# Side-chain replacements in a minibinder against a Pseudomonadota toxin

The target is a toxin from Pseudomonadota: MPHKVLLLPAAGRDLDAIAVATMQQWGTAQARHYLAAMRASISSLADFPLRNPVYRSEGREFRQLLCGHHLVFYLVVEDTVQIIRILHERMDIDRHL

Starting binder: SNETFEELKDFFEKILKALKKIVSEGDIPDKTRKKLFDLIAEVEKALKERDRKKAIKNMKLLLNFYAKVIKKYGLKSFLWEVLEN

Structure prediction before any mutation:
């Protein structure tokens, strides 16, 4: 009974921006490994997506998954895990969520 | 920061392969599609010339424009496809 995992447009843009930043900062090899680990972690949300902590922002609730230096914010809607944003852990989360 | 040019080239070529597929199959205006393929070609040219700085610069230009196209037309993230494999 695995959930579908769907990157919403903003999360897709976040992921692409992270790729550009990490390739520039760490070089291609380290960026590739980091991004692959992030994808694997996000994909694992297909199984037991409700086990991760809830984050509350301005009256809304999101699930959060820590991947290295980034937090993945998502909702579970029916049989789908919707990835909303992927934000650096040191960002002002409420402002960007 | 000690990546070889071959490591950069291999990763960039995977990105370009994914983008070519998404762009060719995407429901986007012909002018937008042409601009995306022109930007892809500039990255490919820089890789063929083994110009690391130009390849990175042109990849940034390509990905920044693609981010706008995703937002406007709802195309997929290129990395989600690349990292599958």
């Amino acid at each position: 009974m695995p959930h579908k995992v769907l990157l919403l447009p903003a999360a897709g843009r976040d992921l692409d921006a992270i790729a550009v930043a990490t390739m520039q900062q760490w070089g291609t090899a380290q960026a590739r490994h980091y991004l692959a680990a992030m994808r694997a972690s996000i994909s694992s949300l297909a199984d037991f997506p409700l086990r991760n902590p809830v984050y509350r922002s301005e009256g809304r609730e999101f699930r959060q998954l820590l991947c290295g230096h980034h937090l993945v914010f998502y909702l579970v809607v029916e049989d789908t895990v919707q990835i909303i944003r992927i934000l650096h852990e040191r960002m002002d989360i409420d402002r960007h969520l | 920061s000690n990546e070889t040019f071959e490591e950069l080239k291999d990763f960039f070529e995977k990105i370009l392969k994914a983008l070519k597929k998404i762009v060719s199959e995407g429901d986007i205006p012909d002018k937008t599609r042409k601009k995306l393929f022109d930007l892809i070609a500039e990255v490919e040219k820089a890789l063929k010339e083994r110009d690391r700085k130009k390849a990175i610069k042109n990849m940034k230009l390509l990905l920044n424009f693609y981010a706008k196209v995703i937002k406007k037309y709802g195309l997929k993230s290129f990395l989600w496809e690349v990292l599958e494999n």

All structures and binding changes are computational predictions, unconfirmed by measurement.

Round 1. If the binder has tryptophan in place of Glu3 and tyrosine in place of Leu79, binding is predicted to be poorer than for the starting design, the initial reference. Glu3 hydrogen-bonds to target Thr28, and Leu79 rests against target Leu15 and Leu35. The variant cannot be placed reliably on the target, and neither replacement can be blamed alone. Both are dropped.

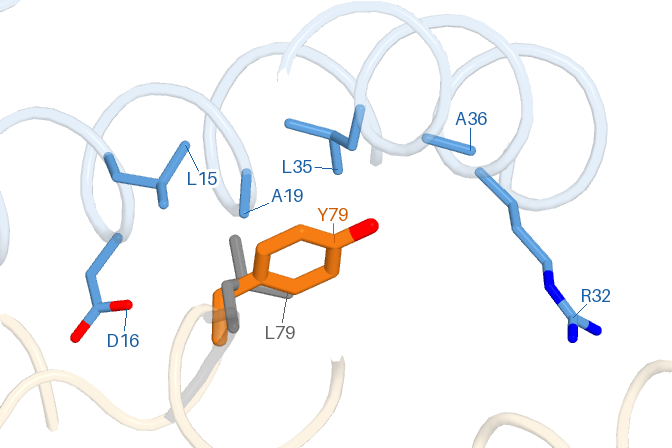
Tyrosine (orange) in place of Leu79 (gray), with target Leu15, Asp16, Ala19, Arg32, Leu35 and Ala36 in blue. Each close-up shows one of several predicted models, with close polar atoms joined by dashes; some don't hold up in repeat predictions, and the text doesn't count them.

Round 2. The variant with alanine in place of Leu83 is predicted to bind about as well as the reference, which stands. Leucine, on binder helix 4, lies against target Leu35 and Arg39, whereas alanine only grazes Arg39. Binder Glu84 loses its salt bridge to that arginine, but new packing by binder Leu8 and Trp80 may compensate.

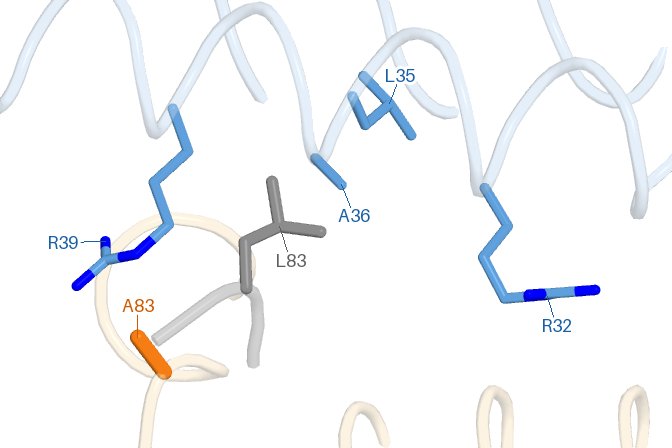
Alanine in place of Leu83, with target Arg32, Leu35, Ala36 and Arg39.

Round 3. For the binder carrying histidine in place of Leu79, predicted association is disfavored relative to the reference. No dependable bound structure emerges. A polar ring presumably suits target Leu15 and Leu35 less well than the aliphatic leucine, which stays.

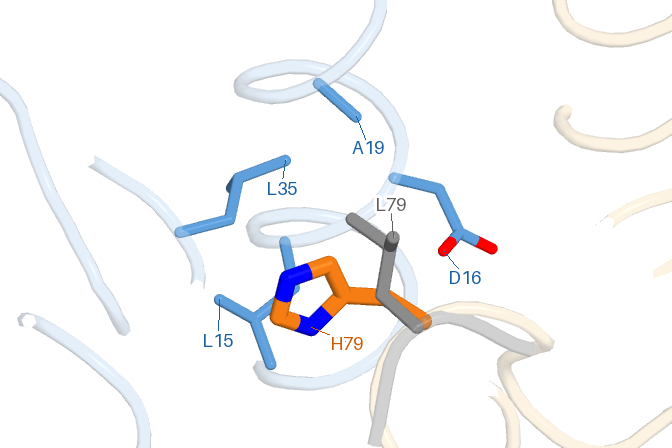
Histidine in place of Leu79, with target Leu15, Asp16, Ala19 and Leu35.

Round 4. With aspartate in place of Glu7 and histidine in place of Leu79, the binder is expected to hold the target less firmly, and both are dropped. Glu7, on helix 1, only brushes target Thr28 and Arg32. The new contacts are uncertain, but histidine is disfavored on its own in round 3 and could account for the result.

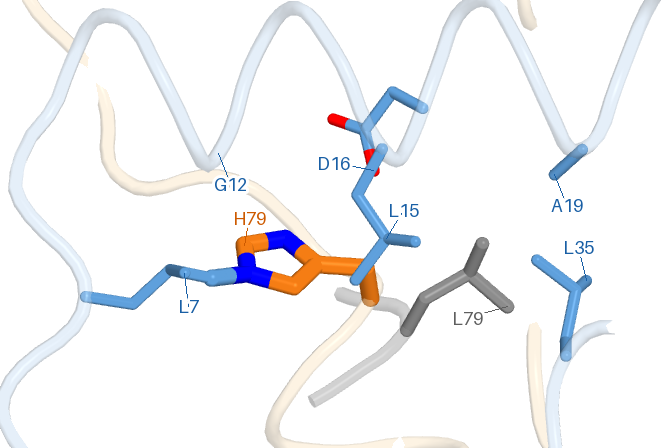
Histidine in place of Leu79, with target Leu7, Gly12, Leu15, Asp16, Ala19 and Leu35.

Round 5. With isoleucine in place of Phe11, computed binding comes out weaker, so phenylalanine stays. Its ring projects from helix 1 against target Met23, Thr28 and Arg32. A β-branched side chain may fit this surface poorly, although the variant yields no reliable complex to inspect.

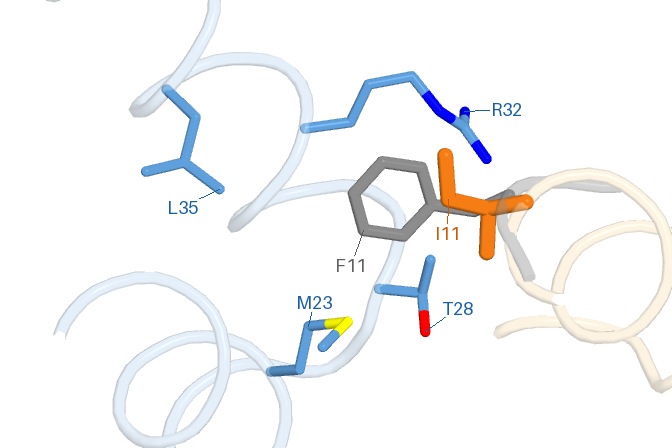
Isoleucine in place of Phe11, with target Met23, Thr28, Arg32 and Leu35.

Round 6. If methionine is put in place of Leu79, binding is predicted to be far better. Leucine meets target Leu15 and Leu35; methionine meets Leu15, Asp16 and Ala19, and its backbone hydrogen-bonds to Asp16. The flexible, unbranched chain may let helix 4 settle more snugly while remaining hydrophobic. This variant becomes the reference.

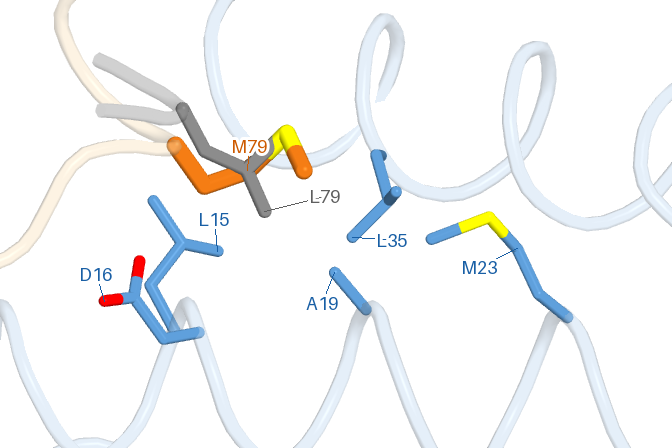
Methionine in place of Leu79, with target Leu15, Asp16, Ala19, Met23 and Leu35.

Round 7. The variant with serine in place of Ile70 is predicted to bind better, and becomes the reference. Isoleucine, on helix 3, presses against target Arg13, which serine hardly reaches, so local contacts do not explain the gain. Elsewhere, binder Glu3 gains hydrogen bonds to the backbone of target Thr28 and Ala29, and binder Asp10 takes over its salt bridge to target Arg32, suggesting a small shift in seating.

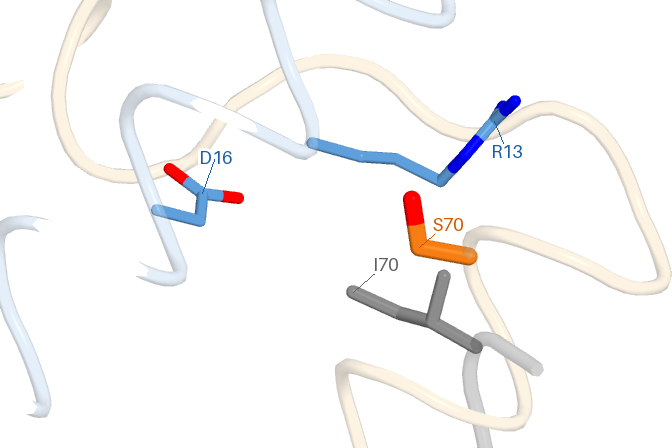
Serine in place of Ile70, with target Arg13 and Asp16.

Round 8. For the binder carrying tryptophan in place of Phe11, predicted association is on par with the reference. The larger ring still meets target Thr28 and Arg32 but leaves Met23, and binder Asp10 loses its salt bridge. The replacement is not kept.

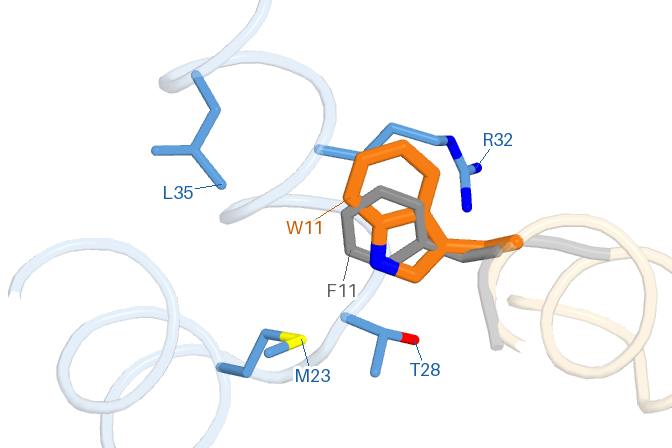
Tryptophan in place of Phe11, with target Met23, Thr28, Arg32 and Leu35.

Round 9. With phenylalanine in place of Lys60, the binder is expected to hold the target about as firmly, and the reference stands. Lysine, on helix 3, skims target Gln24, whereas the ring covers Val20, Met23 and Gln24. Loss of the hydrogen bond from binder Glu3 to the target Thr28 backbone may offset this packing.

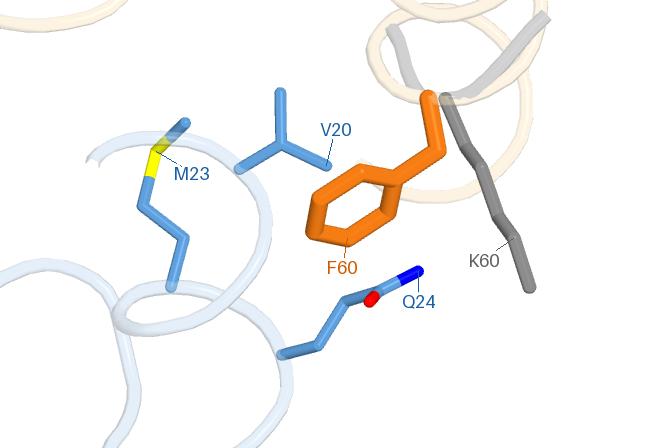
Phenylalanine in place of Lys60, with target Val20, Met23 and Gln24.

Round 10. With leucine in place of Glu3, computed binding comes out weaker, so glutamate stays. From the binder's N-terminal loop, it hydrogen-bonds to target Thr28 and to the backbone of Thr28 and Ala29. Leucine lies against both residues and target Arg32, but its side chain cannot make these bonds, which probably matter more than packing here.

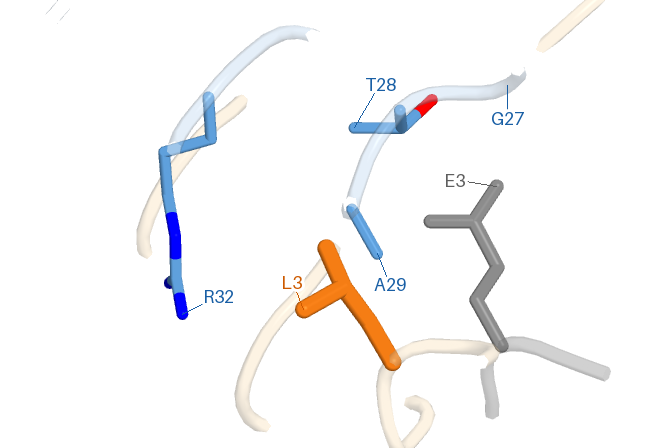
Leucine in place of Glu3, with target Gly27, Thr28, Ala29 and Arg32.

Round 11. If the binder has aspartate in place of Glu3 and methionine in place of Leu83, binding is expected to be comparable. The shorter carboxylate preserves the hydrogen bonds to target Thr28 and Ala29. Methionine still meets target Leu35 and Arg39, trading Ala36 for Leu15. Neither conservative replacement is carried forward.

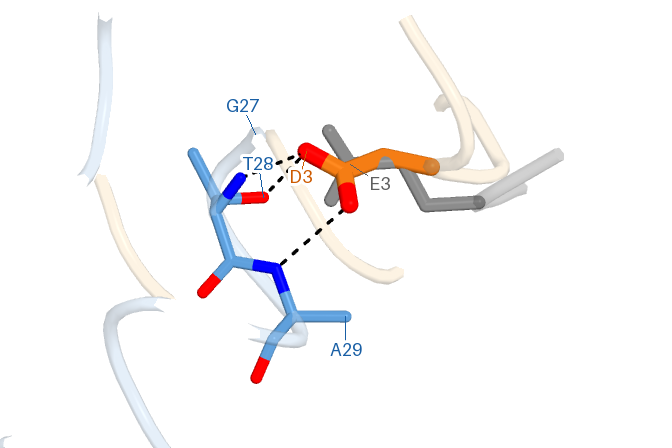
Aspartate in place of Glu3, with target Gly27, Thr28 and Ala29.

Round 12. The variant with phenylalanine in place of Met79 and methionine in place of Leu83 is predicted to bind far worse, and is discarded. Phenylalanine keeps contact with target Leu15 and Leu35 but loses Ala19, while binder residue 83 loses all steady contact. Because Met83 is tolerated in round 11, the rigid ring is the likelier cause, although it is not tested alone.

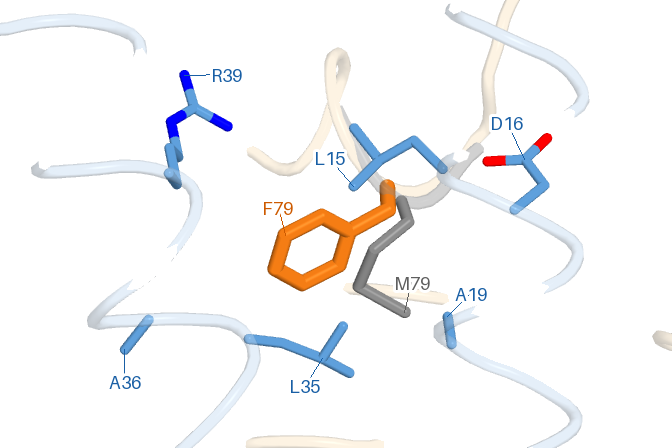
Phenylalanine in place of Met79, with target Leu15, Asp16, Ala19, Leu35, Ala36 and Arg39.

Round 13. For the binder carrying threonine in place of Ser1 and lysine in place of Phe78, predicted association is strongly disfavored, and the reference stands. Residue 1 is peripheral in either form. Phe78, on helix 4, leans on target Asp16 and hydrogen-bonds to it through the binder backbone. Lysine, despite its complementary charge, keeps neither contact, which plausibly explains the loss.

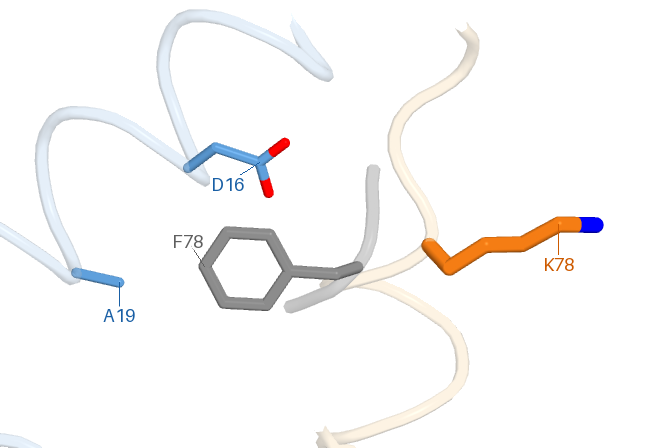
Lysine in place of Phe78, with target Asp16 and Ala19.

Round 14. With tyrosine in place of Lys60 and asparagine in place of Glu84, the binder is expected to hold the target more firmly. Both original residues make only glancing contact. Tyrosine covers target Val20 and Gln24 and hydrogen-bonds to the Gln24 backbone, as a phenylalanine ring cannot, while asparagine hydrogen-bonds to target Arg39. Either or both may contribute, and both enter the reference.

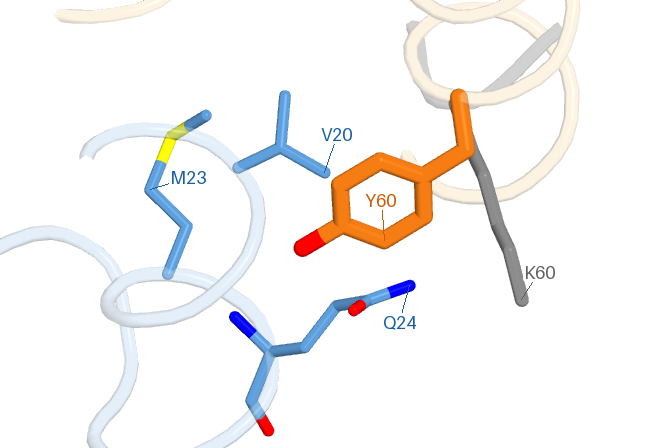
Tyrosine in place of Lys60, with target Val20, Met23 and Gln24.

Round 15. With alanine in place of Phe11 and tryptophan in place of Phe78, computed binding comes out about equal to the reference. Alanine gives up target Met23 and Arg32, whereas tryptophan adds a hydrogen bond to target Asp16 and contact with Ala19. The effects may cancel, and neither replacement is kept.

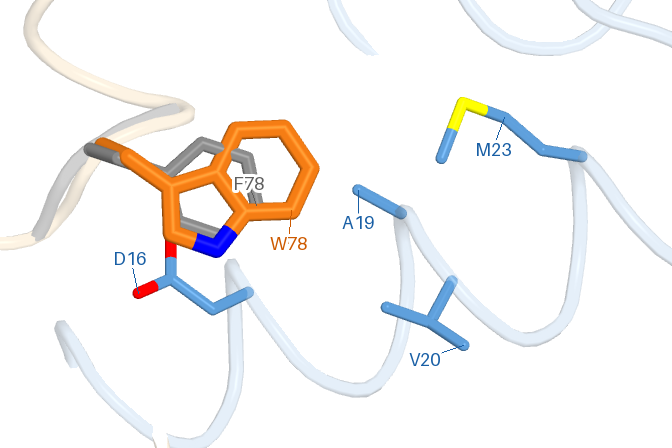
Tryptophan in place of Phe78, with target Asp16, Ala19, Val20 and Met23.

Round 16. If tryptophan is put in place of Phe11 in the current reference, binding is predicted to be comparable. Both rings span target Met23, Thr28 and Arg32, so the extra bulk appears to add little. Phenylalanine stays.

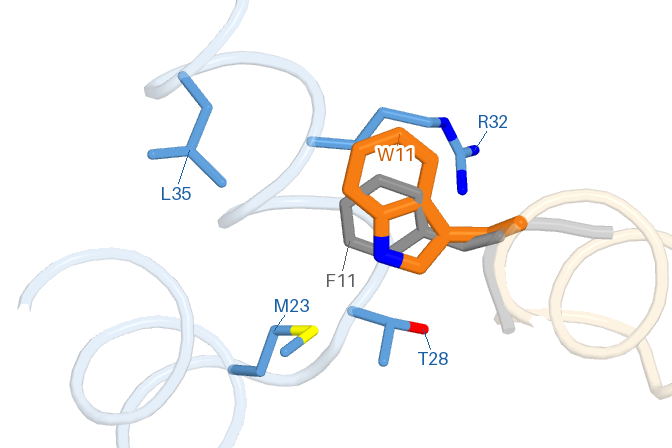
Tryptophan in place of Phe11, with target Met23, Thr28, Arg32 and Leu35.

Round 17. The variant with alanine in place of Lys71 is expected to bind about equally, and is not adopted. Lysine, on helix 3, lies along target Arg13, which alanine scarcely reaches. This contact between two positive side chains seems to contribute little.

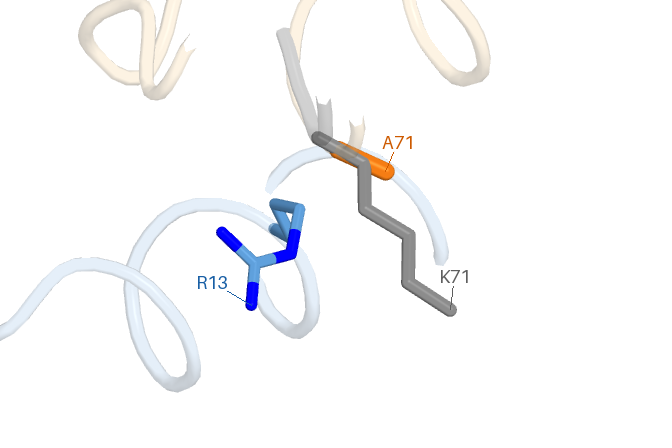
Alanine in place of Lys71, with target Arg13.

Round 18. For the binder carrying leucine in place of Lys14, predicted association is on par with the reference, which stands. Leucine removes a positive charge on helix 1 near target Arg32. Any relief may be offset by reduced packing there and the loss of binder Asp10's salt bridge.

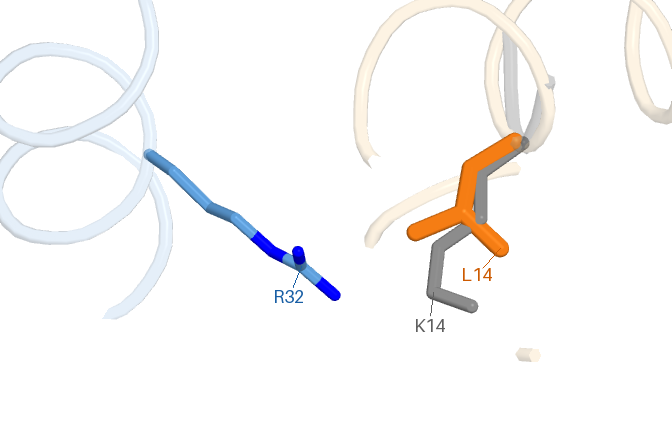
Leucine in place of Lys14, with target Arg32.

Round 19. With tryptophan in place of Ser1, the binder is expected to hold the target about as firmly, and serine stays. Serine grazes target Trp26 and Gly27, and tryptophan only grazes Gln30, suggesting that the binder's terminus offers little purchase.

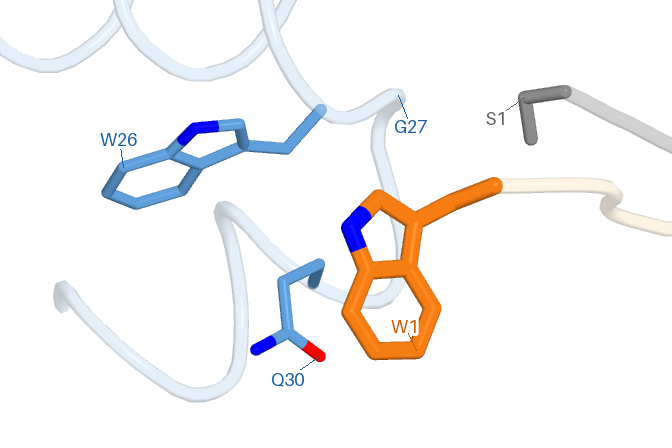
Tryptophan in place of Ser1, with target Trp26, Gly27 and Gln30.

The best design is that of round 14, which carries Tyr60, Ser70, Met79 and Asn84 and is predicted to bind far better than the start.

Final binder: SNETFEELKDFFEKILKALKKIVSEGDIPDKTRKKLFDLIAEVEKALKERDRKKAIKNMYLLLNFYAKVSKKYGLKSFMWEVLNN

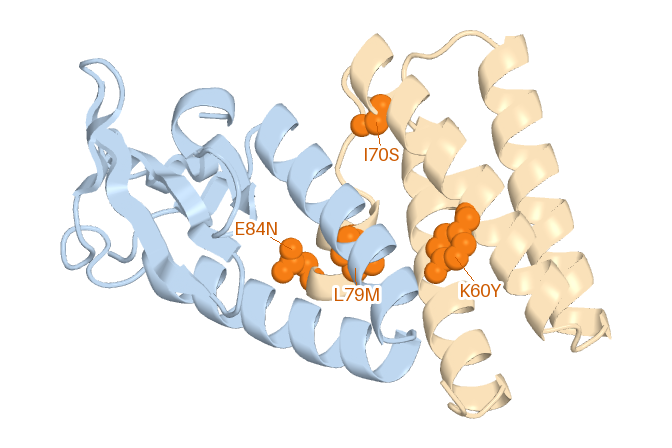
The final complex, with the target pale blue, the binder pale orange and side chains that differ from the start as orange spheres.

The predictions favor a binder anchored by helix 4. Position 79 does best with flexible, hydrophobic methionine against target Leu15, Ala19 and Leu35. An aromatic residue appears to suit position 78, beside target Asp16. Binder Trp80, never varied, contacts target Leu7, Leu15, Arg39 and Ile42. Around this core, the models favor a carboxylate at binder position 3 for hydrogen bonding to target Thr28, serine over isoleucine at 70, and Tyr60 together with Asn84, which hydrogen-bond to target Gln24 and Arg39, respectively. Binder position 11 accepts phenylalanine or tryptophan, with alanine seen only alongside Trp78, while positions 1, 14, 71 and 83 tolerate the single replacements tried.

The predictions argue against leucine at binder position 3, isoleucine at 11 and histidine at 79. On the evidence of paired replacements, phenylalanine or tyrosine at 79 and lysine at 78 are also best avoided.